Student: How does a binder grip a site made largely of loops, where nonpolar side chains sit beside backbone groups that need hydrogen-bond partners? The target is thioredoxin from Pseudomonadota, and the binder is a 71-residue minibinder.

The target sequence: MSDLIKTITDASFEQDVINANKPVLVDFWAEWCGPCRALTPILEEVAATHGEQVTFAKINIDEHPQAPAKFGVMSIPTLILFKNGQVEAVKMGLLSKSQLSAFVESHV

The starting binder: QFLLAPMTEDDNVDFAMKGKSGRKYVVFYGFDKKKRLFIVEVFDENGNLVKRAVSSDADYAMSELYKVLDQ

Tutor: It has to serve both kinds of chemistry. Every structure and binding change here comes from computation, with nothing measured at the bench. In the starting model, the binder's first strand, from Val13 to Lys18, lies along the site and forms backbone hydrogen bonds with target Ile76 and Leu94. Binder side chains meet target residues including Trp32, Pro35 and Met92.

Student: With the start as the running best, does the mutant with p.Phe2Val and p.Ala16Leu still hold onto the target as well as before?

Tutor: No, it is predicted to hold on far less well. Beforehand, binder loop residue Phe2 rests on target Met92, while Ala16 fits against target Trp32 and Cys33 and hydrogen-bonds to Ile76. The mutant has no reliable bound arrangement. Leucine may crowd that backbone pairing, but the two swaps cannot be separated.

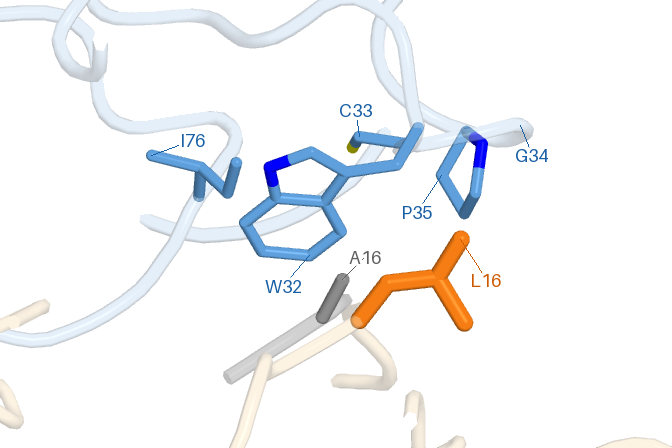
The p.Ala16Leu swap, with the old side chain gray, the new one orange, and target residues including Trp32, Cys33 and Ile76 blue. Dashes in these pictures mark polar contacts in a single prediction; the description keeps to bonds found in a majority of the models.

Student: True or false: the mutant with p.Val13His and p.Lys24Trp binds less tightly than the running best.

Tutor: True, it is predicted to bind less tightly. Binder Val13 originally sits on target Gly93, and Lys24, in the binder's second strand, lies against target Trp32. Both swaps introduce rings that might fit poorly, although the mutant's placement is too uncertain to show new contacts.

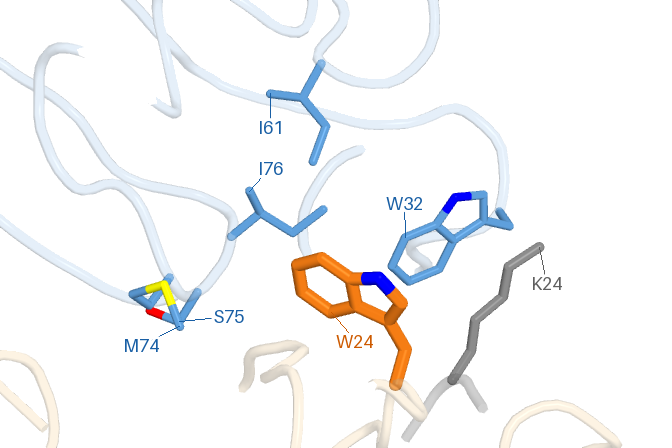
The p.Lys24Trp swap with target Trp32, Ile61 and Met74.

Student: What does p.Ala16Tyr do to the strength of the complex?

Tutor: It weakens the predicted complex greatly, leaving no trustworthy docking. Alanine offers just a methyl group to target Trp32 and Cys33. A phenol ring probably cannot fit there while the backbone stays within hydrogen-bonding reach of target Ile76.

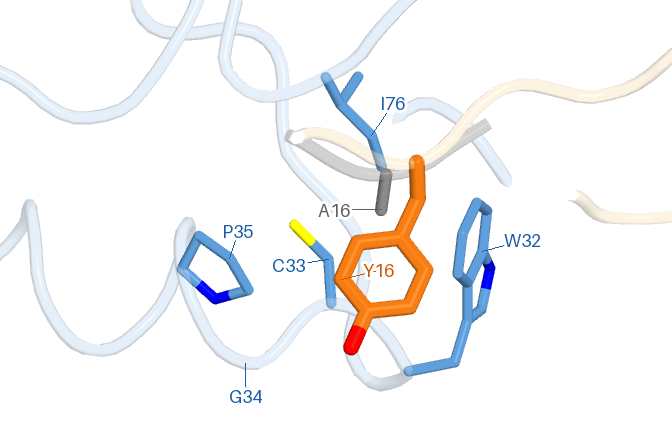
The p.Ala16Tyr swap with target Trp32, Cys33 and Ile76.

Student: With p.Leu3Met and p.Asp14Thr, does the binder become less sticky toward the target?

Tutor: No, it is predicted to become stickier, and this mutant is now the running best. Binder loop position 3 trades a faint touch on target Met92 for one on Met74. Like the aspartate, binder Thr14 contacts target Pro35 and pairs its backbone with Leu94. Threonine suits strands and removes a charge beside nonpolar residues, which may help, though either swap could be responsible.

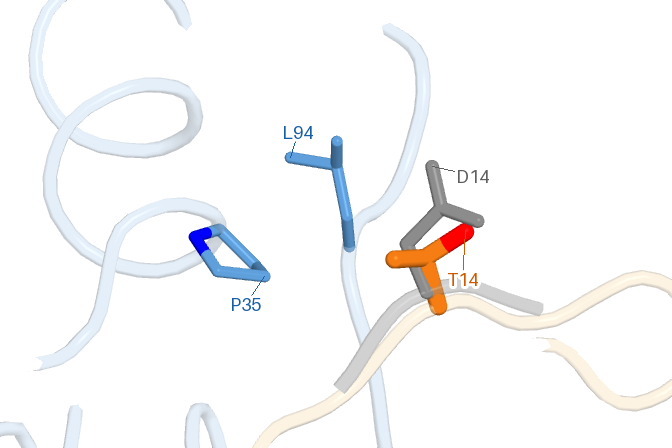
The p.Asp14Thr swap with target Pro35 and Leu94.

Student: After adding p.Val26Thr and p.Tyr29Arg, does the binder still hold on as well?

Tutor: Yes, and even better in the prediction, so both swaps carry forward. Both lie in the binder's second strand. Val26 rests on target Pro35, whereas the more polar Thr26 only grazes it. Arg29 brushes target Met92, where tyrosine has no consistent partner. Such light contacts do not explain the gain.

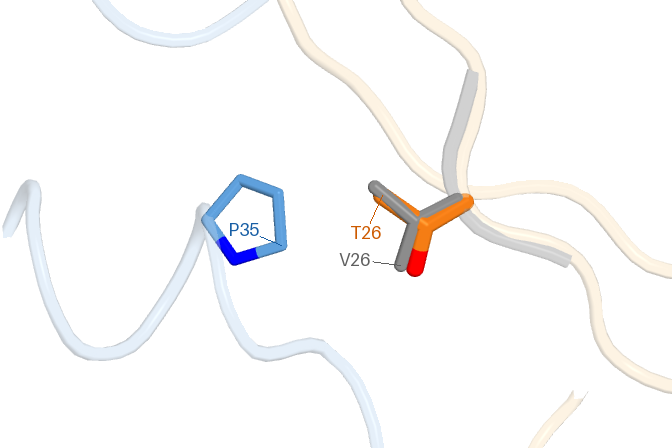
The p.Val26Thr swap with target Pro35.

Student: True or false: the p.Ala5Pro mutant binds less tightly than the running best.

Tutor: False; its computed binding is tighter, and it becomes the running best. Alanine in this binder loop makes no lasting target contact, but proline settles against target Met92, which binder Val13 now reaches too. The ring plausibly gives methionine a nonpolar partner while restricting the loop's motion.

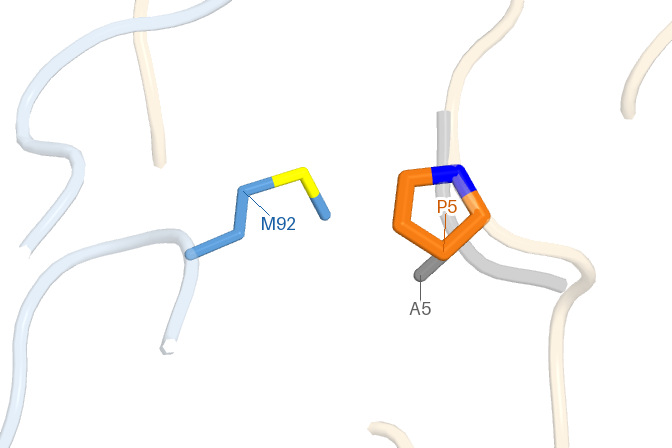
The p.Ala5Pro swap with target Met92.

Student: What does p.Thr14Gln do to the strength of the complex?

Tutor: Nothing notable in the prediction, so threonine stays. In the running best, binder Thr14 now contributes just its backbone bond to target Leu94. Glutamine keeps that and leans on target Pro35, as does binder Thr26. Extra contact with this proline seems to add little.

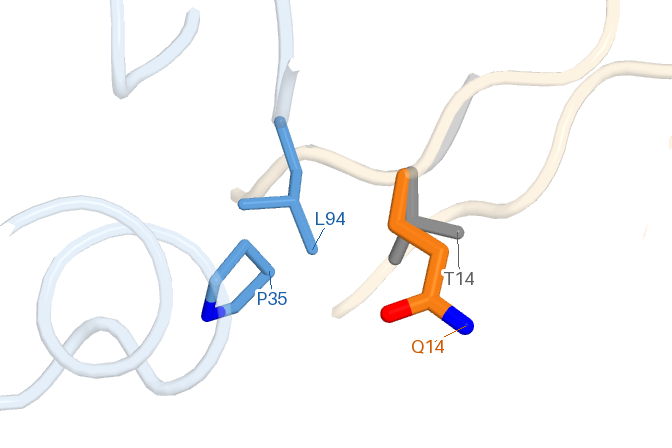
The p.Thr14Gln swap with target Pro35 and Leu94.

Student: With p.Phe15Lys, does the binder become less sticky?

Tutor: Yes, it is expected to be far less sticky. Binder Phe15, midway along the first strand, covers target Ser75 and Met92; lysine retains only Ser75. Binder Val13 also loses target Met92, and the salt bridge from binder Lys18 to target Asp62 disappears. Binder Thr14 and Thr26 gain contact with target Pro35 without compensating. A flexible, charged chain seems a poor substitute for a broad nonpolar ring.

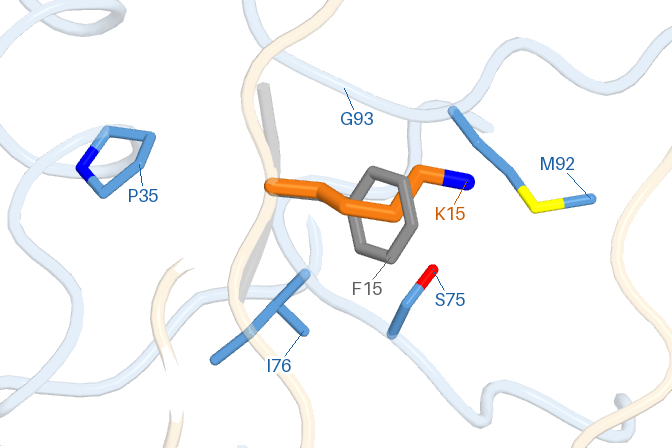
The p.Phe15Lys swap with target Ser75, Ile76 and Met92.

Student: Does the mutant with p.Phe2Ile and p.Ala16Tyr hold on as well as the running best?

Tutor: No, its predicted hold is much poorer, with no dependable placement. Binder Phe2 by now only skims target Met74, while Ala16 remains snug against target Trp32 and Cys33. Tyrosine alone is very damaging in the starting binder, so it is the likelier cause.

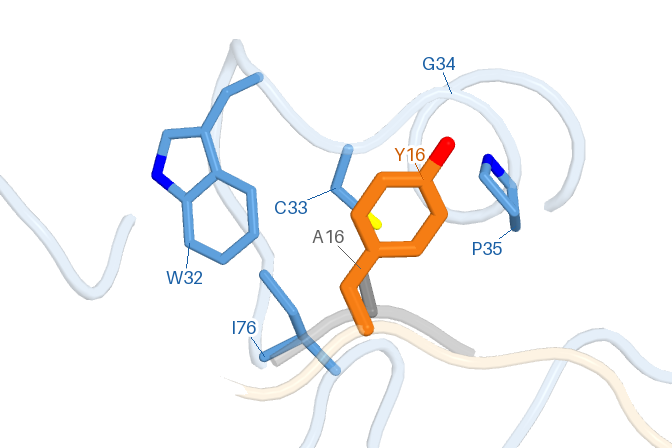
The p.Ala16Tyr swap with target Trp32, Cys33 and Pro35.

Student: True or false: the p.Leu4Arg mutant binds less tightly than the running best.

Tutor: True, its modelled binding is weaker. Leucine in this binder loop lightly touches target Met74, Ser75 and Met92. Arginine keeps only the touch on Met74, although binder Thr26 gains target Pro35. A charged group probably suits the neighbourhood of two methionines less well.

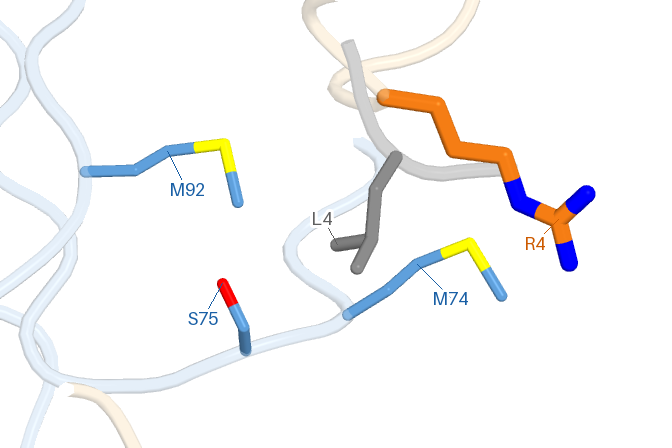
The p.Leu4Arg swap with target Met74, Ser75 and Met92.

Student: What do p.Val13Leu and p.Ala16Leu together do to the strength of the complex?

Tutor: They weaken it sharply in the prediction. In the running best, binder Val13 meets target Met92 and Gly93, and Ala16 meets target Trp32 and Cys33. The mutant cannot be positioned with confidence. Added bulk may hold the strand off the target, though neither swap is isolated.

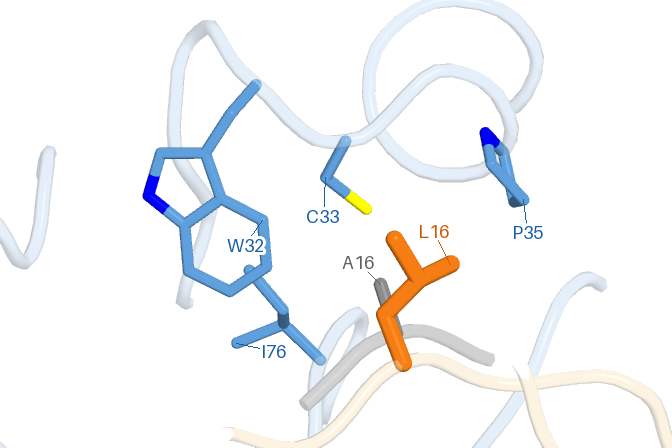
The p.Ala16Leu swap with target Trp32, Cys33 and Ile76.

Student: With p.Phe15Met and p.Ala16Thr, does the binder lose stickiness?

Tutor: Yes, a great deal, according to the prediction. Methionine keeps phenylalanine's contacts with target Ser75 and Met92. Threonine keeps target Cys33 and the bond to Ile76 but loses Trp32, and binder Val13 comes away from target Met92 and Gly93. Either swap might shift how the strand sits.

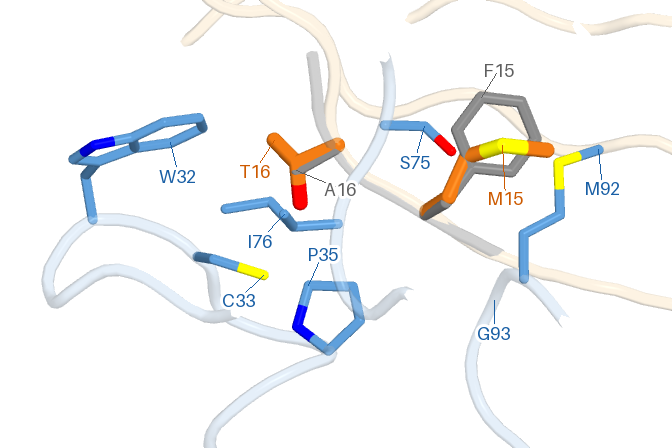
The p.Ala16Thr and p.Phe15Met swaps with target Trp32, Cys33, Ser75 and Met92.

Student: Does the present running best, given p.Ala16Tyr alone, still hold on as well?

Tutor: No, it is predicted to hold on far less well. Alanine's fit against target Trp32 and Cys33 again gives way to an uncertain arrangement. The swaps carried forward apparently cannot offset a large ring here.

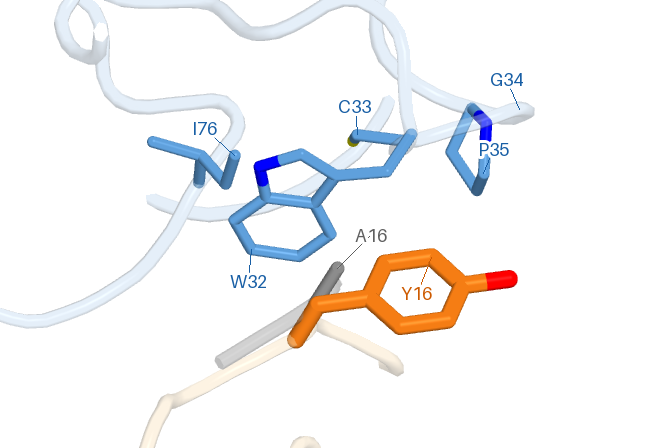
The p.Ala16Tyr swap with target Trp32, Gly34 and Ile76.

Student: True or false: the mutant with p.Val13Trp and p.Lys24Ile binds less tightly than the running best.

Tutor: True, far less tightly in the prediction. Tryptophan keeps valine's contacts with target Met92 and Gly93, and isoleucine keeps lysine's with target Trp32. Elsewhere, binder Phe15 loses target Met92, and binder Lys18 loses its bridge to target Asp62. The large indole may displace its neighbours, but the other swap could contribute.

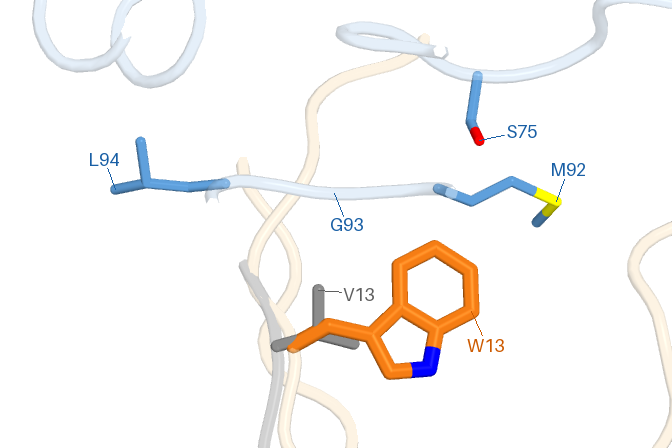
The p.Val13Trp swap with target Met92, Gly93 and Leu94.

Student: What do p.Phe2Ile and p.Ala58Tyr do to the strength of the complex?

Tutor: They weaken the modelled complex. Binder position 2 grazes target Met74 with either side chain, and position 58, in the binder's helix, has no consistent target contact before or after. Binder Thr14 and Thr26 even gain target Pro35. The contacts leave this loss unexplained.

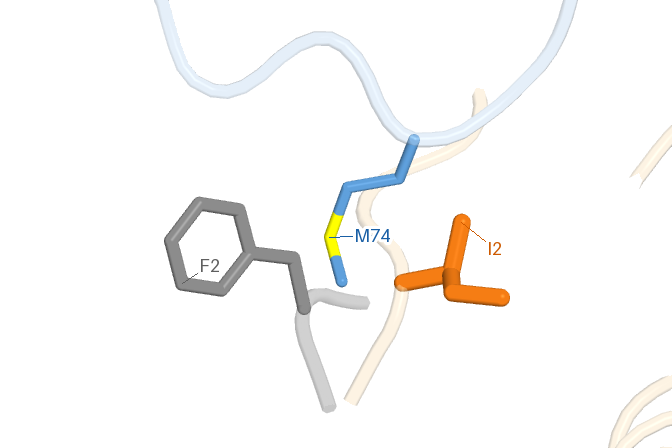
The p.Phe2Ile swap with target Met74, the old binder overlaid on the new pose.

Student: With p.Val13Tyr and p.Ala16Val, does the binder become less sticky?

Tutor: Yes, it is predicted to be much less sticky. Tyrosine retains target Met92 and Gly93. Valine keeps alanine's contacts and backbone bond and adds target Pro35, yet the salt bridge from binder Lys18 to target Asp62 is lost. Accommodating either larger residue may disturb the strand's alignment.

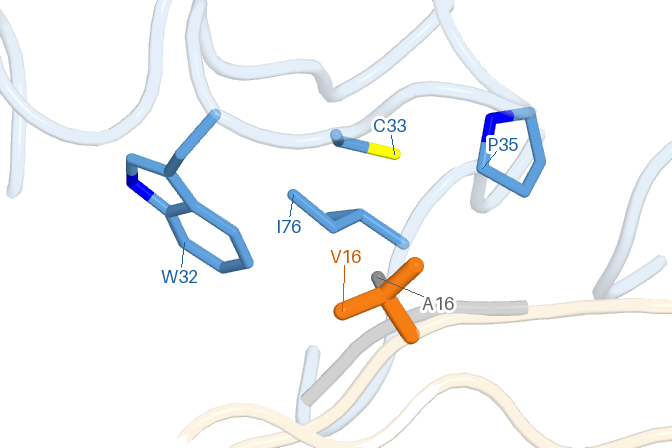
The p.Ala16Val swap with target Trp32, Cys33 and Pro35.

Student: Which design is best overall?

Tutor: The one carrying p.Leu3Met, p.Ala5Pro, p.Asp14Thr, p.Val26Thr and p.Tyr29Arg. Its predicted binding is far better than the start's, and its interface is confidently modelled.

Its sequence: QFMLPPMTEDDNVTFAMKGKSGRKYTVFRGFDKKKRLFIVEVFDENGNLVKRAVSSDADYAMSELYKVLDQ

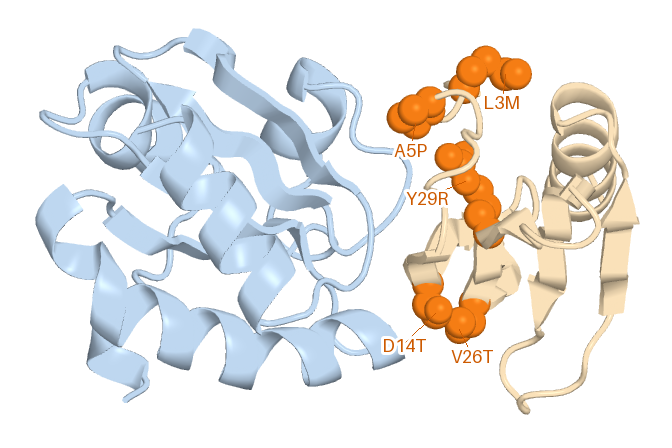
The whole final complex, target pale blue and binder pale orange, with side chains that differ from the start as orange spheres.

Student: So what does this target want from a binder?

Tutor: The predictions favor a strand whose backbone pairs with target Leu94 and Ile76 through binder positions 14 and 16. Threonine and glutamine serve about equally at 14. At 16 they favor tiny alanine, against target Trp32 and Cys33: every mutant with something larger fares far worse, though only tyrosine is examined alone.

Around target Met92, they favor nonpolar binder residues: Pro5, compact Val13 and aromatic Phe15, with Leu4 nearby. Binder Met17 covers target Met74 and Ser75, binder Lys18 and Lys24 lie against target Trp32, and Lys18 bridges to target Asp62, although no mutant isolates those three binder side chains.

The predictions argue against bulk at binder position 16, positive charge at 4 or 15 and, less certainly, larger residues at 13. They favor keeping the strand closely seated and its salt bridge intact over adding contact with target Pro35.